Target: protein FAM136A from Fistulifera solaris, possibly a single domain of it.

Target sequence: MSNPEVQAKAQALMAKLEGQERIVIDEIQRLHVRKQAREAYACCVACFDKAGTAGPSETLGRCVQNCQMPYQQASNILQQEVSNYKNRLGRSMQDCQDKVRDMLNPGDENDARKMRKVEDTWLSCTAKSVDEHIALLKPLKDRIAKQLAGK

Starting sequence of the minibinder: MTKEEFKEYLEEEKEKTKSLKILIILMPFIFEPLKSYFGDEGDEIMEEFMEKHPDFKKEYLKKKKK

Predicted complex (target, then binder):
């Protein structure tokens, strides 16, 4: 059973991480993806202007589809990079859990000194993982920005 | 971590930890922070896991009532 103080500290660490993730992902969307969306819509408007009421429906459909392709590609890049980042966090948390499991034997739950060591080890590992993953948000942003610049 | 990755992680931890007593010690270290990370979806994931594993559910709820 986890100490309520330990749980509260862990929850604060995860909230800090979630908050930083949200800020950075929103920034990427605003600065690098929103432009692609705007360009896609402008392109679609031009498709409709060209077609008017006389243009073939199939031709209009292809025009609109081609307009949206760069925006869809930008969205896919963002989604893939965020997924890879989150997978790293998952593996890091598994490592922290493995360290704690390796410390424990049946009956240790009644050893207050041992349990304090286990809790301290887990909190330290978790805090380090959170700080490292917050630090990875800048490289993530830079990598996505570079990919979306068409390079 | 995705929702499905979290569900799989909980199942993996149950399989890795053969002692129910040790599992009850370990799972709050995972459950509570990651449940908080997922918000309402975290509560749902926890409920699904406990319905699948009545032995864990019984002992976990017994510990929380203390």
């Amino acid at each position: 059973m986890s100490n309520p103080e330990v749980q509260a500290k862990a929850q604060a660490l995860m909230a800090k991480l979630e908050g930083q993730e949200r800020i950075v992902i929103d920034e990427i969307q605003r600065l690098h993806v929103r432009k692609q969306a705007r360009e896609a819509y402008a392109c679609c408007v031009a498709c409709f202007d060209k077609a008017g009421t006389a243009g073939p429906s199939e031709t209009l459909g292809r025009c609109v589809q081609n307009c949206q392709m760069p925006y869809q590609q930008a969205s896919n890049i963002l989604q893939q990079e965020v997924s890879n980042y989150k997978n790293r966090l998952g593996r890091s948390m598994q490592d922290c859990q493995d360290k704690v499991r390796d410390m424990l034997n049946p009956g240790d739950e009644n050893d207050a000194r041992k349990m304090r060591k286990v809790e301290d080890t887990w909190l330290s590992c978790t805090a380090k993982s959170v700080d490292e993953h917050i630090a990875l948000l800048k490289p993530l942003k830079d990598r996505i920005a570079k990919q979306l610049a068409g390079k | 971590m995705t929702k499905e990755e979290f569900k799989e992680y909980l199942e993996e931890e149950k399989e890795k930890t053969k002692s129910l007593k040790i599992l009850i010690i370990l799972m709050p270290f995972i459950f509570e922070p990651l449940k908080s990370y997922f918000g309402d979806e975290g509560d749902e994931i926890m409920e699904e896991f406990m319905e699948k594993h009545p032995d864990f559910k019984k002992e976990y709820l017994k510990k929380k009532k203390k």

All structures and binding outcomes here come from computation, not from experiment.

Trial 1. With Pro33Asn, the binder is predicted to hold the target about as the starting design does. Removing a proline from the second helix might be expected to steady it, but neither version has a reliable placement on the target. The starting design remains the current lead.

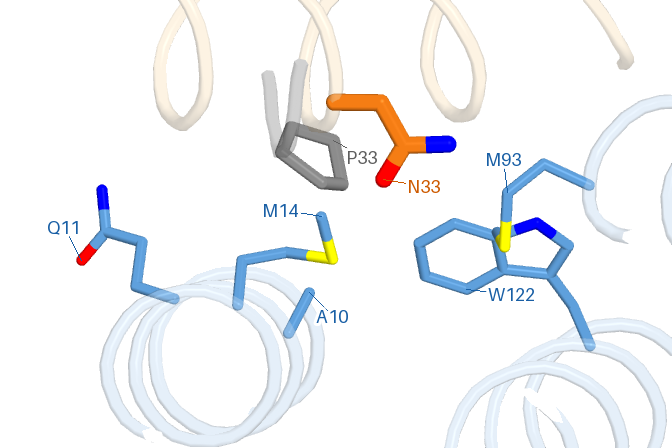
Pro33Asn near target Ala10, Met14, Met93 and Trp122, with the old side chain gray, the new one orange and target residues blue. The close-ups each come from a single predicted structure, whose polar contacts are dashed; the text counts only contacts that most of the models share.

Trial 2. Were the binder to take on Pro33Asn/Tyr37Gln/Lys63Tyr, the predicted result would be improved binding. A defined pose appears: Asn33 grazes target Met93, Gln37 makes no lasting contact, and Tyr63, in the fourth helix, rests against target Met1. Pro33Asn was not enough alone, but the credit cannot be divided further. All three substitutions enter the current lead.

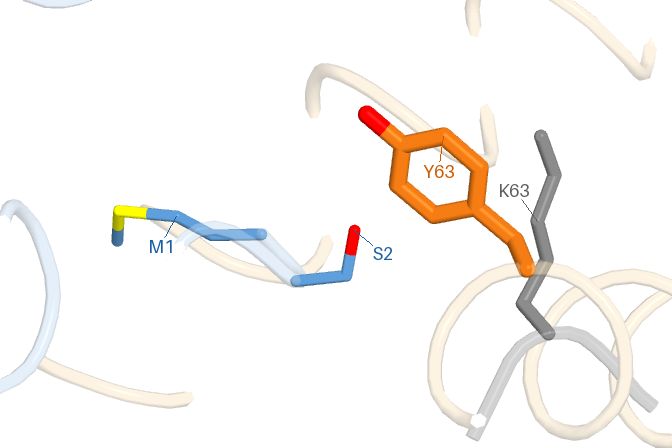
Lys63Tyr beside target Met1 and Ser2.

Trial 3. Leu26Lys/Lys64His probably leaves the binder holding the target far less tightly. Leu26, in the second helix, lay against target Val100 and Arg101, while Lys64 only brushed target Ser2. The variant has no reliable pose. A positive charge beside a valine and an arginine is a plausible cause, though it is not tested alone.

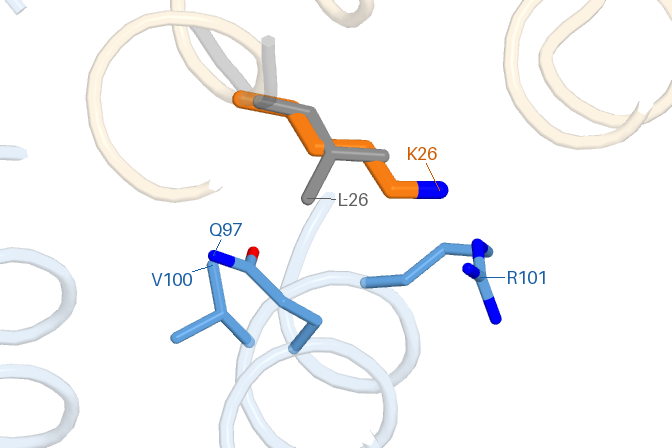
Leu26Lys, overlaid on the earlier pose, with target Gln97, Val100 and Arg101.

Trial 4. Lys21Phe/Glu32Gly/Gln37Asp, applied to the current lead, yields a much looser binder in the prediction. Lys21 lay against target Glu109 and Glu32 against target Ala10 and Trp122, while Gln37 had no steady partner. The defined pose is gone. Phenylalanine gives up a complementary charge and glycine tends to weaken a helix, so either could contribute.

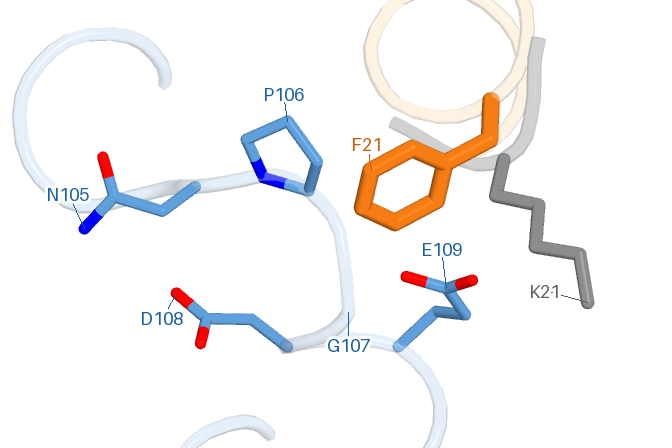
Lys21Phe beside the target stretch from Asn105 to Glu109.

Trial 5. After Glu32Phe, the predicted affinity is far higher. The glutamate in the second helix touched target Ala10 and Trp122. Phenylalanine keeps both and also reaches target Leu13, Met14, Met93 and Thr126, so it appears to fill a largely nonpolar pocket that suited a charge poorly. Elsewhere, binder Tyr9 gains a hydrogen bond to target Gln97, and binder Ser36 and Gln37 gain hydrogen bonds to target Lys86. This becomes the current lead.

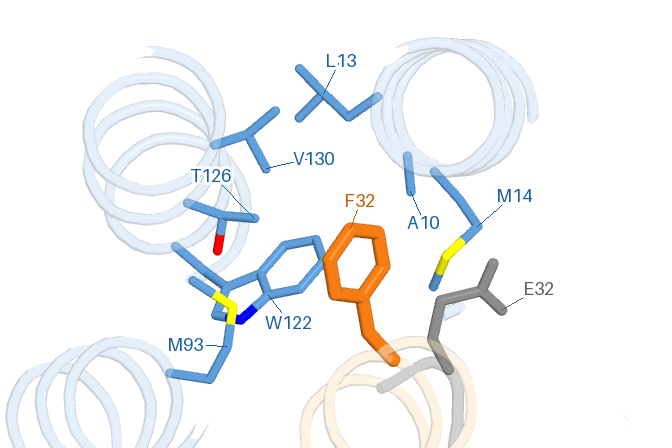
Glu32Phe among target Ala10, Leu13, Met14, Met93, Trp122, Thr126 and Val130.

Trial 6. Here is what Phe32Tyr does in the model: it sharply lowers affinity. The ring's contacts in the pocket give way to no dependable pose at all. Only a hydroxyl has been added, which suggests that the pocket lacks either the room or a hydrogen-bonding partner for it.

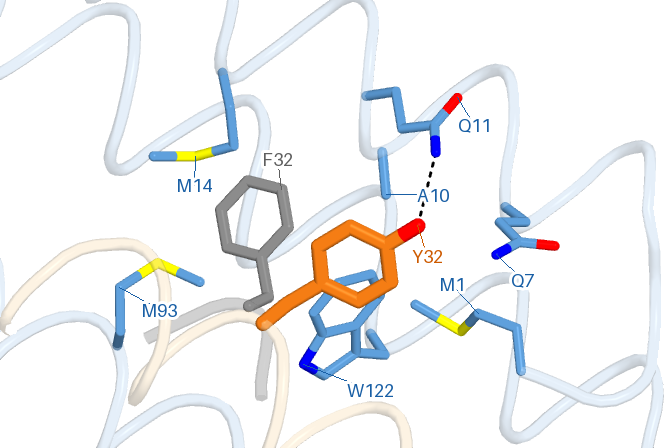
Phe32Tyr with target Gln7, Ala10, Met14, Met93 and Trp122.

Trial 7. With Thr17Arg/Lys21Leu/Ile22Arg, the binder is predicted to bind much more loosely. Thr17, in the loop before the second helix, hydrogen-bonded to target Arg101, whereas Arg17 finds no steady partner. Leu21 still touches target Glu109 but cannot form the lysine's salt bridge. Ile22 lay against target Leu104, Asn105 and Pro106, while Arg22 sits close to the like charge of target Arg101. Each change looks unfavorable, and their shares are unknown.

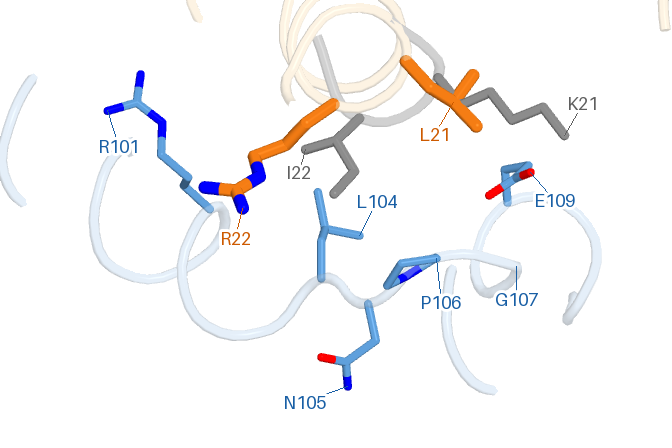
Ile22Arg and Lys21Leu near target Arg101, Leu104, Pro106 and Glu109.

Trial 8. Were the binder to take on Phe29Trp/Ile30Phe, a large loss of binding would be expected. Both positions lie in the second helix. Phe29 contacted target Met1, Val100, Val118 and Trp122, and tryptophan trades Met1 and Val118 for Gln97 and Glu119. Phe30 meets target Gln97 as the isoleucine did. The added bulk may disturb the helix's seating, since binder Lys21 loses its salt bridge and Ile22 loses target Asn105 and Pro106.

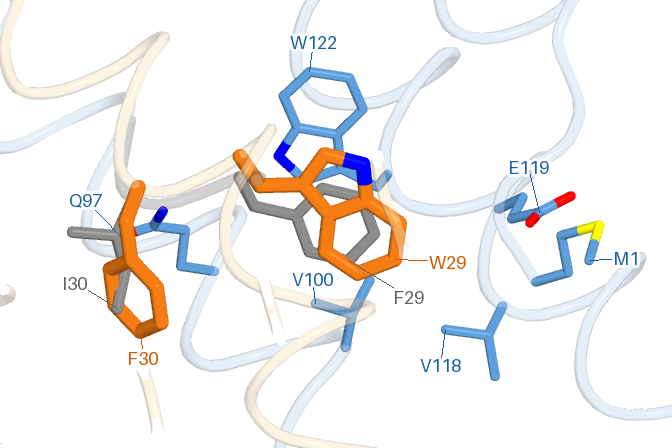
Phe29Trp and Ile30Phe with target Gln97, Val100, Val118, Glu119 and Trp122.

Trial 9. Phe29Tyr/Phe32Asn probably leaves the binder attached far less tightly. Tyr29 keeps the contacts with target Val100, Val118 and Trp122, but Asn32 leaves the pocket and touches only target Met1. Hydrogen bonds from binder Thr17, Ser36 and Gln37 also disappear. The emptied pocket is the likeliest explanation, although the tyrosine may contribute.

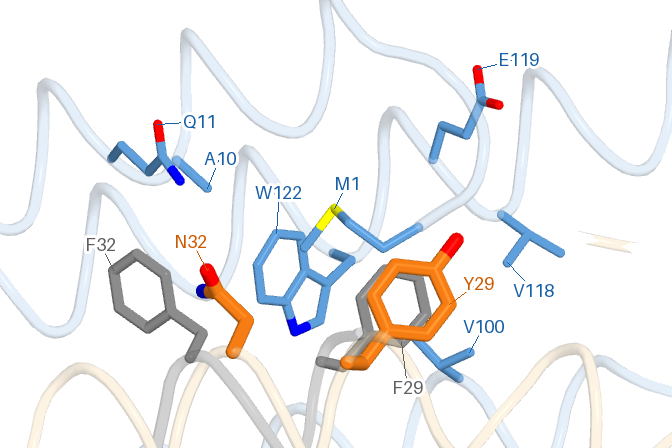
Phe29Tyr and Phe32Asn with target Met1, Ala10, Val100, Val118 and Trp122.

Trial 10. Leu26His/Phe32Leu yields a binder modelled as much looser. His26 keeps target Arg101 and hydrogen-bonds to the backbone of target Gln97, but loses the leucine's contact with target Leu104. Leu32 reaches only target Gln7 and Trp122. The pose shifts, and binder Met1, Tyr9 and Thr17 lose hydrogen bonds. Being nonpolar may not be enough at position 32, though the histidine clouds that inference.

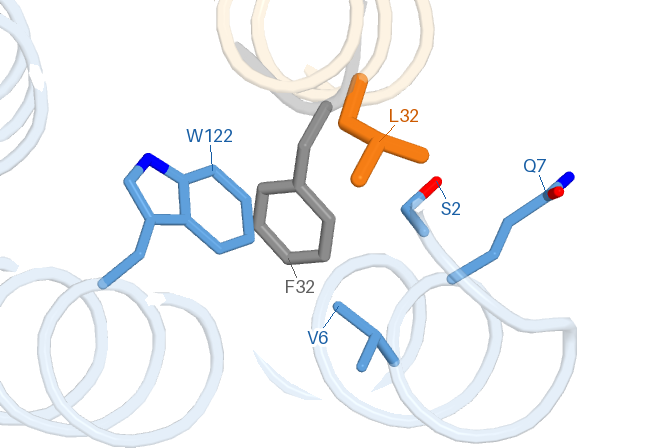
Phe32Leu, with the old binder overlaid on the new pose, near target Val6, Gln7 and Trp122.

Trial 11. After Phe29Val/Lys64Leu, the computed affinity is higher. Val29 keeps target Trp122 and exchanges target Met1, Val100 and Val118 for Cys96 and Gln97. Lys64 had no steady contact, whereas Leu64 lies against target Gln7 and hydrogen-bonds to it through its own backbone. Binder Leu26 now reaches target Val100, Pro28 reaches Trp122 and Phe32 reaches Val130. The smaller valine may let the helix settle more snugly, but neither substitution is isolated. Both join the current lead.

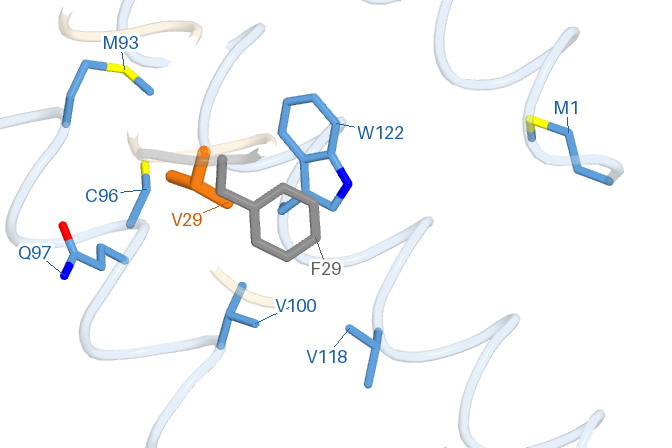
Phe29Val among target Cys96, Gln97, Val100, Val118 and Trp122.

Trial 12. Here is what Ile25Val/Tyr63Arg is predicted to do: it greatly lowers affinity. Ile25, in the second helix, spanned target Leu104, Glu109 and Met115, and the shorter valine keeps only Met115. Arg63 still touches target Asn3 and gains a salt bridge with target Glu119, but the backbone hydrogen bonds of positions 63 and 64 are lost. The new charge pairing apparently does not make up for these losses.

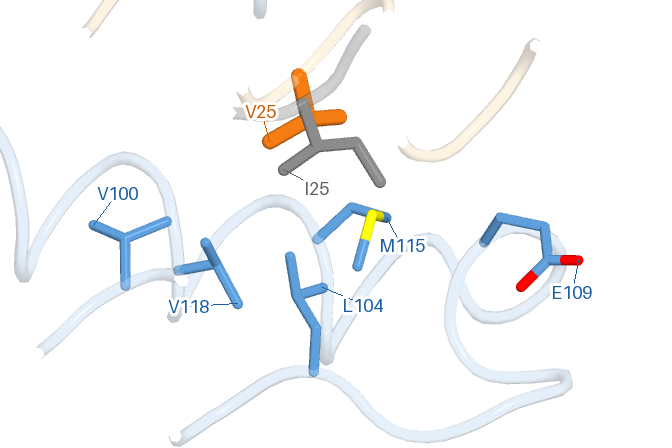
Ile25Val with target Leu104, Glu109, Met115 and Val118.

Trial 13. With Tyr9Glu, the binder is expected to bind far more loosely. Tyr9, in the first helix, lay against target Gln94 and hydrogen-bonded to target Gln97, while glutamate merely grazes Gln94. Binder Tyr63 and Leu64 also lose their backbone hydrogen bonds. This single substitution suggests that the tyrosine's ring and hydroxyl help to position the whole binder.

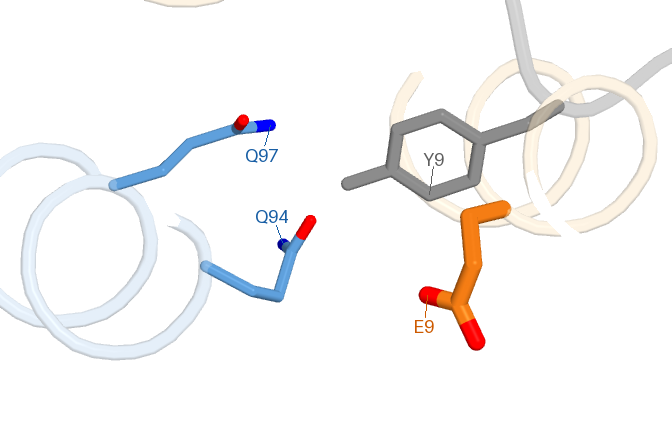
Tyr9Glu beside target Gln94 and Gln97.

Trial 14. Were the binder to take on Thr17Leu/Ile30Asn/Leu64Glu, the modelled result would be a severe loss of binding. Leucine cannot make the threonine's hydrogen bond to target Arg101, and polar side chains replace the nonpolar ones that met target Gln97 and Gln7. No credible pose remains to show which change matters most.

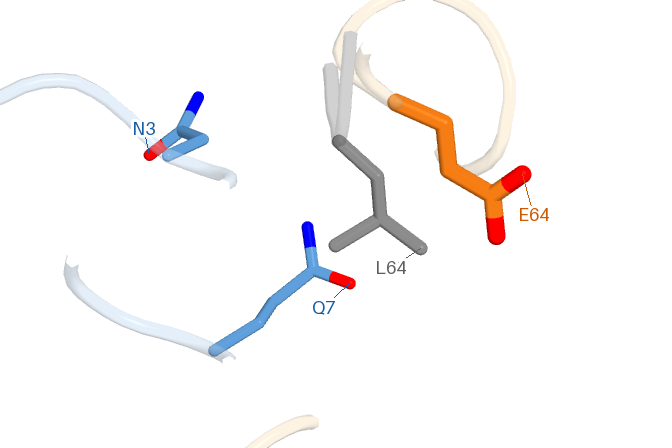
Leu64Glu, overlaid on the earlier pose, with target Asn3 and Gln7.

Trial 15. Met1His/Tyr9His/Leu26Val probably leaves the binder holding on much less tightly. Binder Met1 made a backbone hydrogen bond to target Asn87, whereas His1 only brushes target Gln94. His9 keeps the hydrogen bond to target Gln97 but not the packing against Gln94. Val26 scarcely reaches target Val100 and Arg101, where leucine sat firmly. Shorter reach at positions 9 and 26 may explain part of the loss.

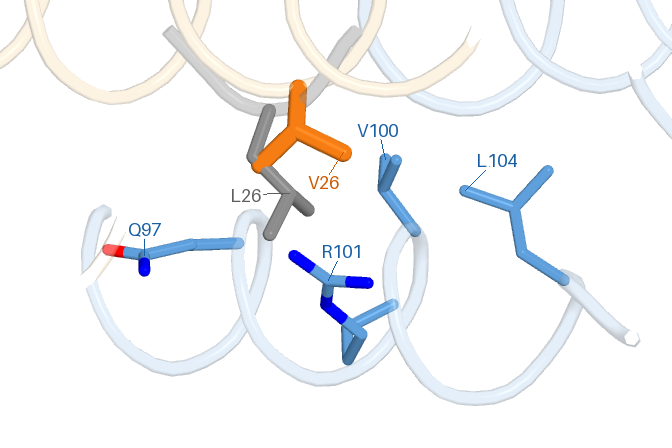
Leu26Val with target Gln97, Val100, Arg101 and Leu104.

Trial 16. Tyr9Trp/Ile30Phe yields a far looser binder in the prediction. Trp9 touches target Gln97 but loses both the hydrogen bond to it and the contact with target Gln94. Phe30 still meets Gln97, while binder Ile25, Leu26 and Val29 lose contact with target Leu104, Arg101 and Cys96, respectively. Two larger rings around one glutamine may crowd the interface.

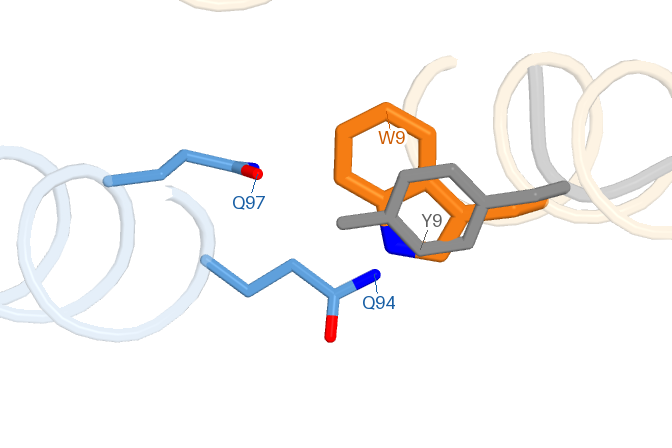
Tyr9Trp beside target Gln94 and Gln97.

The best design is that of trial 11, which carries Phe29Val/Glu32Phe/Pro33Asn/Tyr37Gln/Lys63Tyr/Lys64Leu. It has a confidently modelled interface and is predicted to bind far better than the start.

Final sequence: MTKEEFKEYLEEEKEKTKSLKILIILMPVIFFNLKSQFGDEGDEIMEEFMEKHPDFKKEYLKYLKK

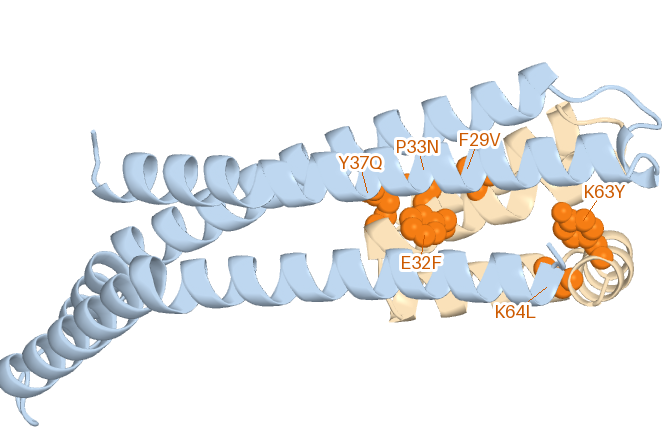
The whole final complex, with the target pale blue, the binder pale orange and the side chains that differ from the start as orange spheres.

Above all, the predictions favor phenylalanine at binder position 32, in the pocket formed by target Ala10, Leu13, Met14, Met93, Thr126 and Val130. Along the same helix they favor aliphatic side chains: Ile25 against target Leu104 and Met115, Leu26 against Val100 and Arg101, Val29 against Cys96 and Trp122, and Ile30 against Gln97. Binder Tyr9 supplies both a ring for target Gln94 and a hydrogen bond for Gln97.

Around this core, the favored design pairs binder Glu13 and Thr17 with target Arg101, Lys21 with target Glu109, and Ser36 and Gln37 with target Lys86. Binder Tyr63 and Leu64 meet target Asn3 and Gln7 through packing and backbone hydrogen bonds.

The clearest things to avoid, each tested alone, are tyrosine or glutamate at position 32 and glutamate at position 9. With less certainty, because they came in combination, the predictions also disfavor asparagine or leucine at 32, larger rings at 9, 29 and 30, shorter side chains at 25 and 26, and added positive charge near target Arg101.